# Designing a minibinder for a helical face of a Nostoc repeat protein

A tyrosine, with a histidine beside it, marks one end of the site studied here, a helical face of a tetratricopeptide repeat protein from an unclassified Nostoc. The binder is a helical miniprotein of 71 residues. All structures and binding changes below are computer predictions, not experimental observations.

Target sequence, possibly one domain of the protein: MYNQAVTFADDNHYTQIKARALTGLAELYREQQEFETAFSYNSKAIVLLDKIGAKCDLAEAYYQLGLTYQKMEELENSKENFDKAIRLFREIEAPKQIEKVRRAKENGGSNQIE

Starting binder: MSKEEKKERLQEAMEKLVDEAIEFFSRKVEDKKASPEEKEFYRNLLKRLRKAKEEKDLKEFIKVFEEFINR

Predicted starting complex, target first:
């Protein structure tokens, strides 16, 4: 009875760390301009994080995906993912992280200014 | 921007992820409930990750993390 609750908590911690590794790998591959690999790892991270309800890490994964779309100049997809990150950061009352995402959105818009 | 600035940002992102992973792998190595095979797996990853951090070996970081996520 108690062992099952402990096992579930241990599985979530492993899953959360695995998802953080996936998100970090996605960032690394994005910076190397390996965008397809970055998408693959980011998508896997989002699935895991959504499953366990890890809103902070999930928001970060959406933010990183937004950055990847931004580097590919797919600006509508970028905005969509940044907005998802902001919504989640708002739910957990993380104003510094909201500001981080908002500035990244503004930089994408500035890059389009002729 | 510059090649040097991109390398610095990549190293900073790498170090953040590595520190979290070192802590987690260390816990698994010390977990009295873990099997000998599980402890040896994490002990191997931990040793490689610490060396890669010292040498700033991005390729080895990627290999370690990919072995972890595929477990």
């Amino acid at each position: 009875m108690y062992n099952q609750a402990v096992t579930f908590a241990d599985d979530n911690h492993y899953t959360q760390i695995k998802a953080r590794a996936l998100t970090g790998l996605a960032e690394l591959y994005r910076e190397q301009q390996e965008f397809e690999t970055a998408f693959s790892y980011n998508s896997k991270a989002i699935v895991l994080l959504d499953k366990i309800g890890a809103k902070c890490d999930l928001a970060e994964a959406y933010y990183q995906l937004g950055l990847t779309y931004q580097k590919m100049e797919e600006l509508e997809n970028s905005k969509e993912n940044f907005d998802k990150a902001i919504r989640l950061f708002r739910e957990i009352e993380a104003p510094k992280q909201i500001e981080k995402v908002r500035r990244a959105k503004e930089n994408g818009g500035s890059n389009q200014i002729e | 921007m510059s090649k040097e600035e991109k390398k610095e940002r990549l190293q900073e992102a790498m170090e953040k992820l590595v520190d979290e992973a070192i802590e987690f792998f260390s816990r698994k190595v010390e977990d009295k409930k873990a099997s000998p095979e599980e402890k040896e797996f994490y002990r191997n990853l931990l040793k490689r990750l610490r060396k890669a951090k010292e040498e700033k070996d991005l390729k080895e970081f990627i290999k370690v993390f990919e072995e972890f996520i595929n477990r």

Each step mutates the binder and compares it with the baseline, the best design so far. Initially, the binder's first and third helices form the interface.

## The binder's N-terminus and the surface around target Lys18

Problem 1. What happens with Met1 to Ser and Lys6 to Leu?

Solution. Predicted affinity rises, and this becomes the baseline. Position 1 makes no lasting contact either way, while position 6 trades a graze of target Gln33 for one of Glu31. Such faint contacts do not explain the gain.

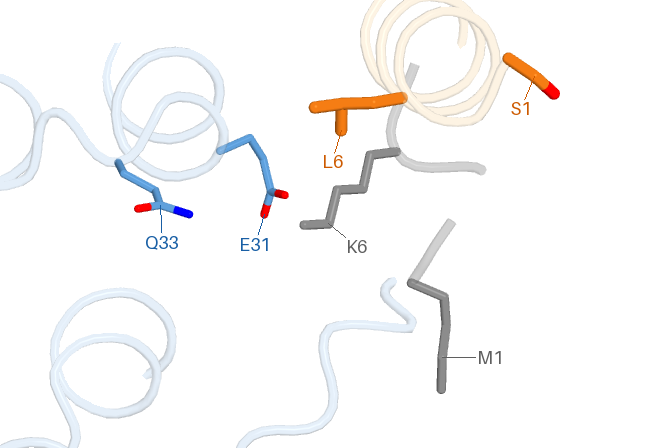
Lys6 to Leu and Met1 to Ser with target Glu31 and Gln33; old side chains are gray, new ones orange and target residues blue. Only one of the repeated predictions is pictured each time, with dashes for its possible hydrogen bonds; the text goes by what most predictions agree on, which may be fewer bonds.

Problem 2. How do Met14 to Glu, Phe68 to Met and Ile69 to Met fare?

Solution. They come out far behind in the prediction, with no reliable bound arrangement. In the baseline, Met14 rests on target Leu28, Phe68 on Tyr14, Ile17 and Lys18, and Ile69 on Lys18, Leu22 and Tyr41. A charge beside leucine and floppier replacements in the third helix could each weaken this packing.

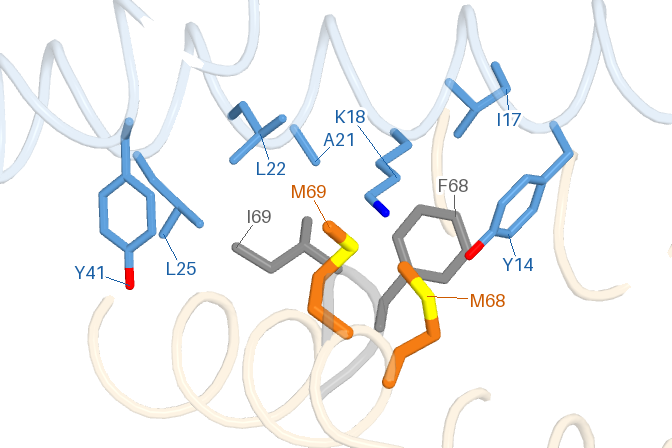
Ile69 to Met and Phe68 to Met, overlaid on the earlier pose near target Tyr14, Lys18 and Leu22.

Problem 3. What follows from Leu6 to Asn, Leu17 to Val, Glu20 to Leu and Glu66 to Asp?

Solution. The set is predicted to destabilize the complex severely, and no placement is trustworthy. Leucine cannot reproduce Glu20's salt bridge with target Arg20, and the shorter aspartate may not reach Glu66's hydrogen-bond partners, target Tyr29 and Tyr41.

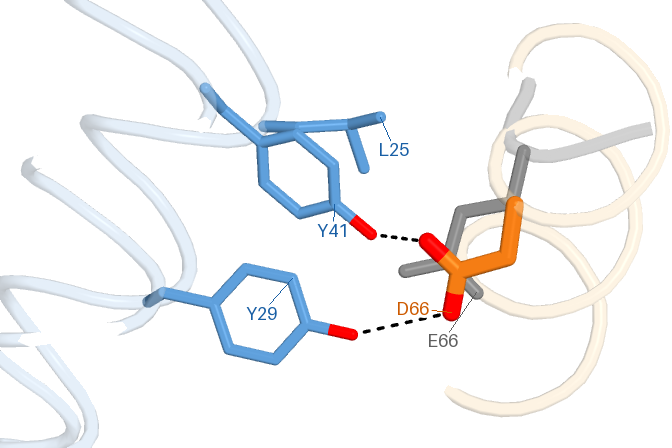
Glu66 to Asp with target Leu25, Tyr29 and Tyr41.

Problem 4. What about Phe24 to Lys, Phe68 to Tyr and Ile69 to Tyr?

Solution. Predicted affinity falls sharply, leaving the binding mode uncertain. Phe24 normally covers target His13, Tyr14 and Ile17. Lysine brings charge to that patch, while two tyrosines may crowd the surface around target Lys18.

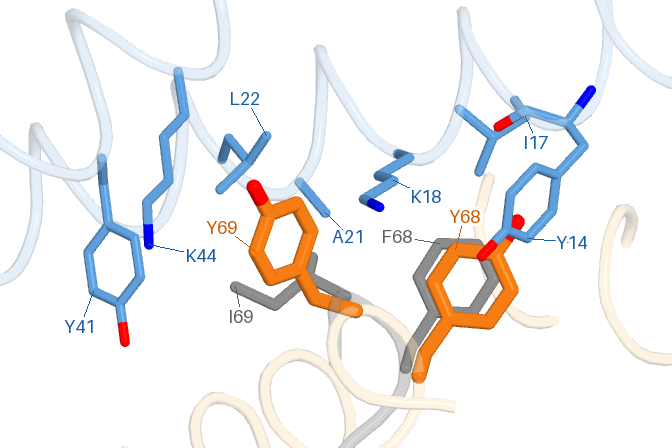
Ile69 to Tyr and Phe68 to Tyr, superimposed on the earlier pose near target Tyr14, Lys18 and Tyr41.

Problem 5. How does the binder respond to Met14 to Tyr and Ile69 to Val?

Solution. The pair is predicted to be harmful. The new tyrosine still meets target Leu28 and adds Gly24. Valine keeps target Lys18 and Leu22, exchanges Tyr41 for Leu25, and lacks the backbone hydrogen bond to Lys18. Either mutation could be responsible on this evidence.

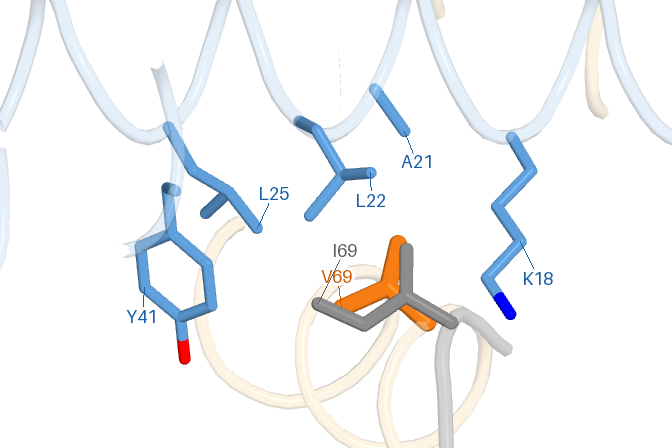
Ile69 to Val with target Lys18, Leu22, Leu25 and Tyr41.

Problem 6. What do Arg9 to Tyr, Ala13 to Lys, Phe61 to Leu and Ile69 to Val do?

Solution. Together they are predicted to stabilize the complex, and all four enter the baseline. Where alanine only brushed target Glu27, Lys13 forms a salt bridge, a plausible source of the gain. Leu61 grazes target Leu28, and Tyr9 holds no contact. Val69 packs as in step 5, which casts suspicion on that step's tyrosine.

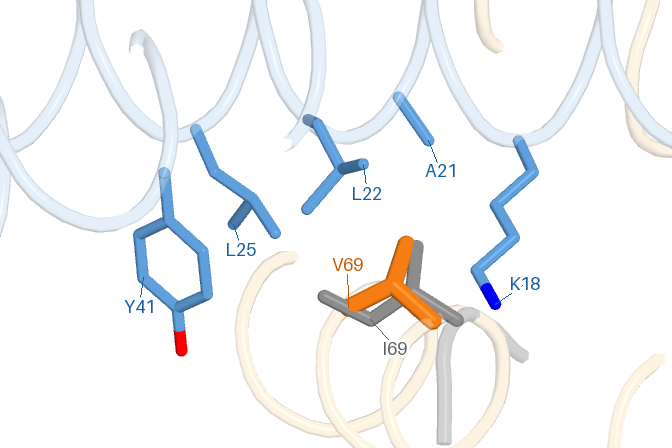
Ile69 to Val beside target Lys18, Ala21, Leu22 and Leu25.

## Target Tyr29, Tyr41 and their surroundings

Problem 7. What is the effect of Phe24 to Asn, Glu66 to Lys and Arg71 to Tyr?

Solution. Predicted affinity falls. Asn24 gains hydrogen bonds to target His13 and Tyr14, and Tyr71 a backbone hydrogen bond to Lys18. However, Lys66 keeps only the bond to target Tyr29, losing the one to Tyr41, and packing against target Ala21 and Leu28 thins. The new polar contacts apparently cannot compensate.

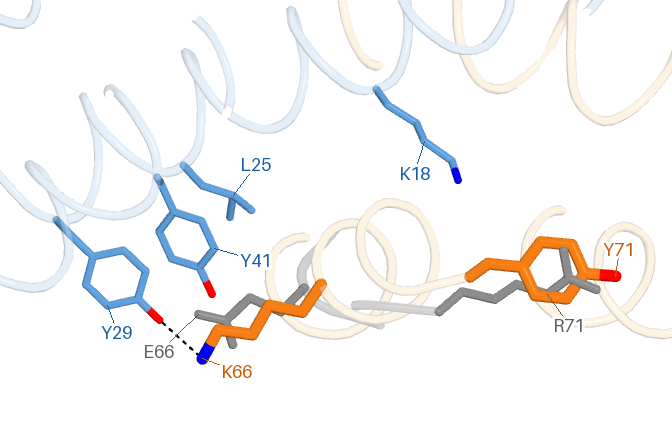
Glu66 to Lys and Arg71 to Tyr with target Lys18, Tyr29 and Tyr41.

Problem 8. Where do Glu20 to Val, Tyr42 to Met and Glu66 to Met leave the design?

Solution. It lands far behind in the prediction. Met42, in the second helix, settles against target Tyr14, but Val20 loses the salt bridge to target Arg20, and Met66 retains only Leu25. Both lost carboxylates had polar partners that oily side chains probably cannot satisfy.

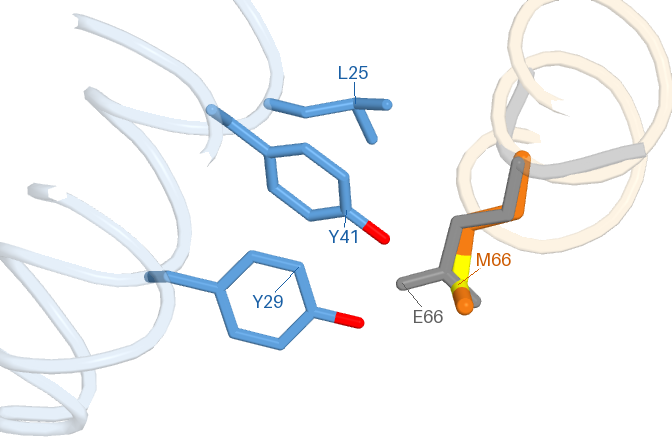
Glu66 to Met beside target Leu25, Tyr29 and Tyr41.

Problem 9. What results from Lys13 to Glu, Glu66 to Arg and Phe68 to Tyr?

Solution. The trio is predicted to be very harmful, and no dependable complex emerges. Glu13 would face a like charge in target Glu27, and arginine cannot accept hydrogen bonds from the target's tyrosines as Glu66 does.

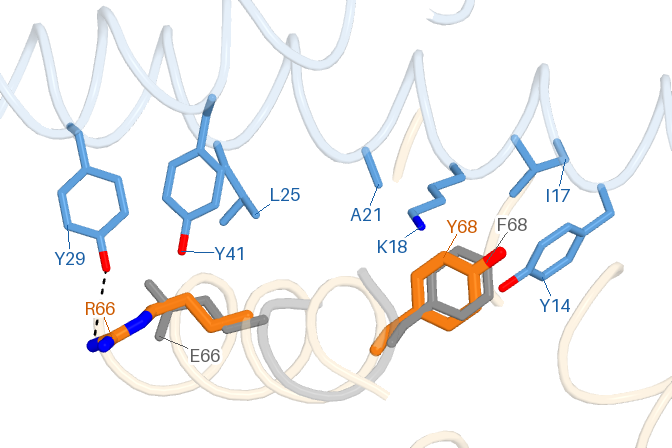
Phe68 to Tyr and Glu66 to Arg with target Tyr14, Lys18, Tyr29 and Tyr41.

## The patch around target Tyr14 and Ile17

Problem 10. How do Lys3 to Pro and Lys28 to Trp affect the complex?

Solution. They are predicted to be harmless but no better, so the baseline stands. Neither lysine held a steady contact. Pro3 stays clear too, while Trp28 lies against target Asp10 and Tyr14. Extra contact at this rim seems to add little.

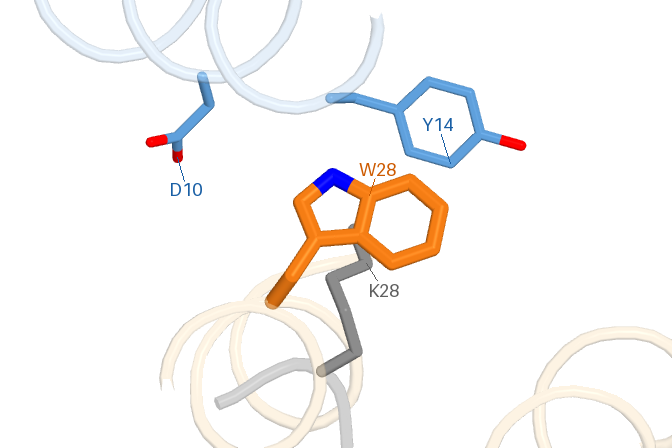
Lys28 to Trp with target Asp10 and Tyr14.

Problem 11. What comes of Met14 to Ile, Phe24 to Tyr, Leu61 to Ala and Phe65 to Tyr?

Solution. Predicted affinity drops steeply. Tyr24 preserves phenylalanine's contacts, so the trouble may lie elsewhere. Ile14 loses target Gly24, Ala61 no longer reaches Leu28, and Tyr65 loses Ala21. Binder Leu17 also lifts off target Arg20 and Ala21, suggesting a looser central fit.

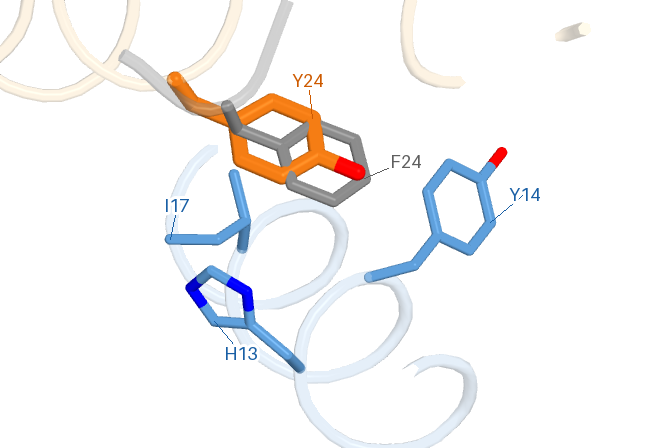
Phe24 to Tyr with target His13, Tyr14 and Ile17.

Problem 12. How do Met14 to Leu, Tyr42 to Met and Phe68 to Met compare?

Solution. They come out behind in the prediction. Leu14 loses target Gly24 and Leu28, Met42 shifts to target Phe8, and Met68 keeps only Ile17 of the ring's partners. A new salt bridge from binder Lys28 to target Asp11 apparently cannot replace the lost packing.

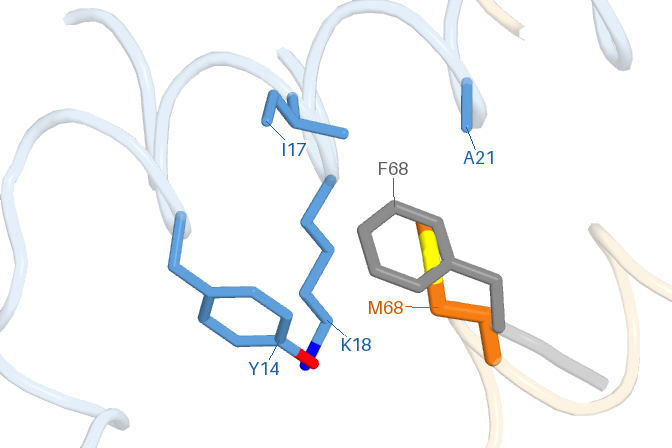
Phe68 to Met with target Tyr14, Ile17, Lys18 and Ala21.

Problem 13. What happens with Leu10 to Met, Lys13 to Arg, Leu17 to Gly and Phe68 to Met?

Solution. These are predicted to destabilize the complex greatly. Met10 and Arg13 maintain the old contacts, including the salt bridge to target Glu27. The likelier culprits are Gly17, which abandons target Arg20 and Ala21 and may weaken its helix, and Met68, which merely skims the surface that phenylalanine covered.

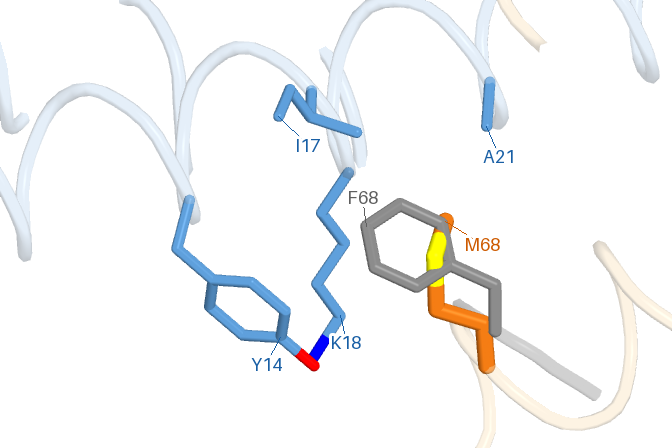
Phe68 to Met beside target Tyr14, Ile17, Lys18 and Ala21.

Problem 14. What do Glu20 to Leu and Phe24 to Asn bring?

Solution. Predicted affinity falls. Both positions still touch target Ile17, but Leu20 forfeits the salt bridge to target Arg20, and Asn24 leaves Tyr14 while hydrogen-bonding to His13. Each position may need the chemistry it had.

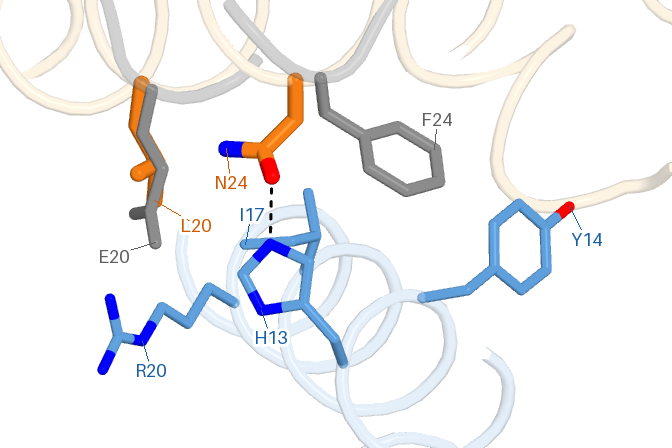
Phe24 to Asn and Glu20 to Leu with target His13, Tyr14, Ile17 and Arg20.

Problem 15. What about Phe24 to Leu, Asp57 to Asn and Ile62 to Val?

Solution. Predicted affinity is about unchanged, and the baseline stays. Leu24 loses target His13 but still covers Tyr14 and Ile17, suggesting that a nonpolar side chain suffices without a ring. Val62 keeps target Leu25 while releasing Leu28 and Tyr29, and loop position 57 remains out of contact.

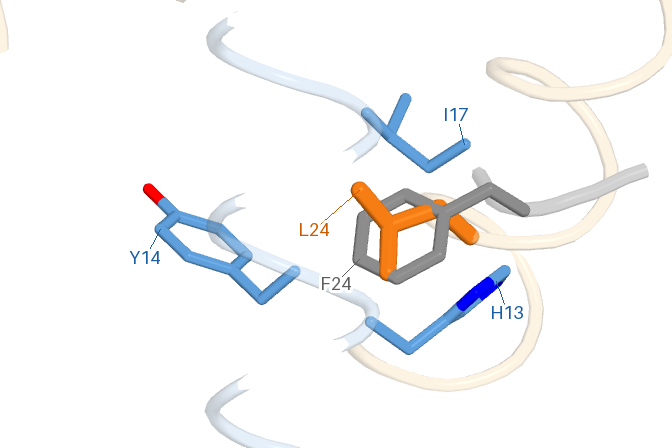
Phe24 to Leu with target His13, Tyr14 and Ile17.

## The target helix from Lys18 to Glu31

Problem 16. How do Met14 to Tyr, Glu20 to Trp and Val69 to Glu fare?

Solution. They are predicted to be highly harmful, with no convincing docked structure. Tryptophan cannot form the salt bridge to target Arg20, and Glu69 would put a charge where valine meets target Leu22 and Leu25, a likely penalty despite nearby Lys18.

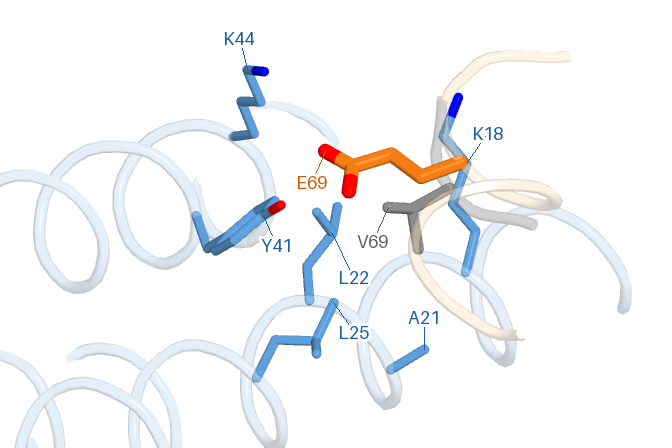
Val69 to Glu, placed on the earlier pose near target Lys18, Leu22 and Leu25.

Problem 17. What follows from Lys13 to Ile, Phe68 to Tyr and Asn70 to Leu?

Solution. The variant finishes far behind in the prediction, its position unresolved. Asn70 only skirted target Tyr41 and Lys44, but isoleucine removes the charge paired with target Glu27. Tyr68's hydroxyl may also suit its largely nonpolar seat poorly, though it is never tested alone.

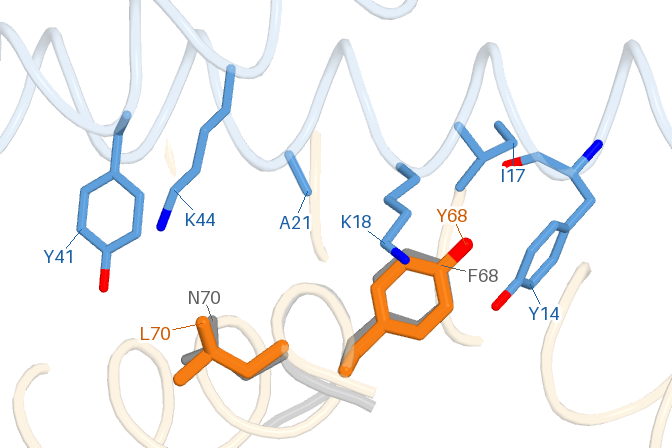
Phe68 to Tyr and Asn70 to Leu with target Tyr14, Lys18, Tyr41 and Lys44.

Problem 18. What is the effect of Glu20 to Ala, Phe65 to Leu and Phe68 to Ile?

Solution. Predicted affinity falls a long way. Leu65 still packs against target Ala21 and Leu25, but Ala20 loses target Arg20, and Ile68 only brushes Tyr14 and Lys18. The missing salt bridge and flat ring at 68 probably matter most.

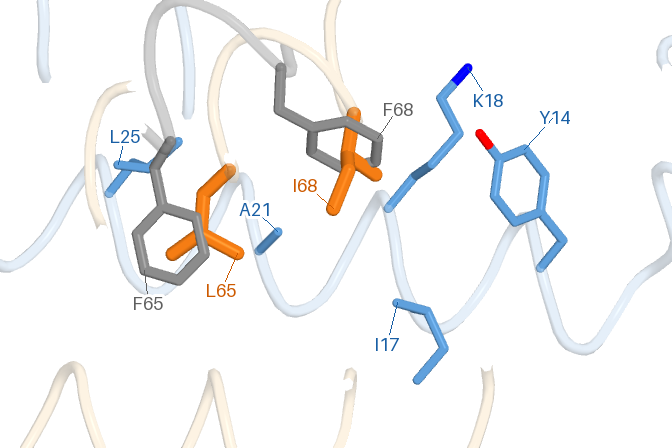
Phe68 to Ile and Phe65 to Leu with target Tyr14, Lys18, Ala21 and Leu25.

Problem 19. What do Lys13 to Arg, Leu17 to Val and Leu58 to Lys do?

Solution. They are predicted to stabilize the complex and become the baseline. Arg13 pairs with target Glu60 instead of Glu27, and Val17 keeps target Arg20 but releases Ala21. Lys58 preserves packing on target Leu28 and adds a salt bridge to Glu31. Binder Glu5, Leu6 and Tyr9 now reach target Arg103, Leu67 and Glu60, respectively. This broader interface may explain the gain. Arg13 and Val17 each appeared in a losing set, so context matters.

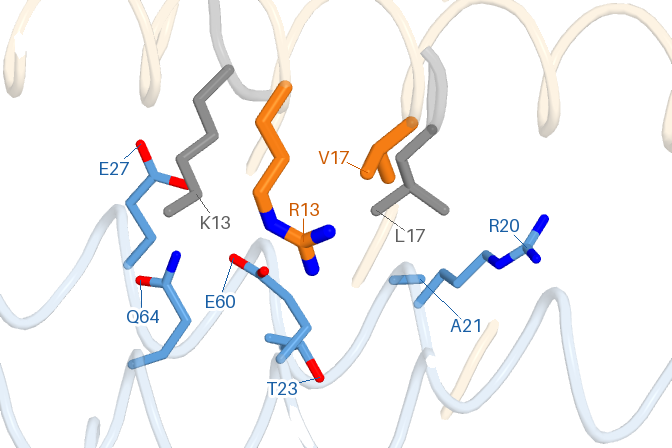
Lys13 to Arg and Leu17 to Val, with the old binder overlaid on the new pose near target Arg20, Glu27 and Glu60.

## What this target wants from a binder

The best design carries the mutations of steps 1, 6 and 19. It comes out far ahead of the start in the prediction, with a confidently modelled interface.

Final binder: SSKEELKEYLQERMEKVVDEAIEFFSRKVEDKKASPEEKEFYRNLLKRLRKAKEEKDKKELIKVFEEFVNR

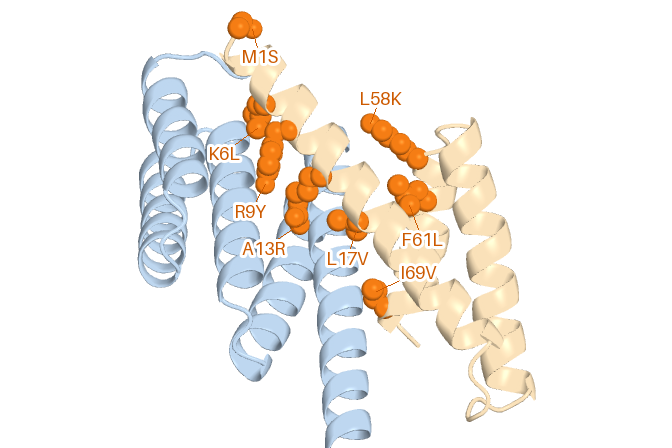
The whole final complex, with the target pale blue, the binder pale orange and side chains that differ from the start as orange spheres.

Because mutations came in groups, individual preferences are inferences. The predictions favor a nonpolar center, with binder Phe68 against target Tyr14, Ile17, Lys18 and Ala21, Met14 against Gly24 and Leu28, and Ile62, Phe65 and Val69 around Leu25. Binder position 24 appears to accept phenylalanine or leucine.

Around that center, they favor matched polar partners: binder Glu20 for target Arg20, Glu66 for Tyr29 and Tyr41, a positive residue at 13 for Glu27 or Glu60, and Lys58 for Glu31. The start of the binder's first helix can extend the interface toward target Leu67 and Arg103.

They disfavor replacing binder Met14, Glu20, Glu66 or Phe68, since every variant doing so falls behind. They also argue against glycine at 17, asparagine or lysine at 24, and a charged or bulky residue at 69.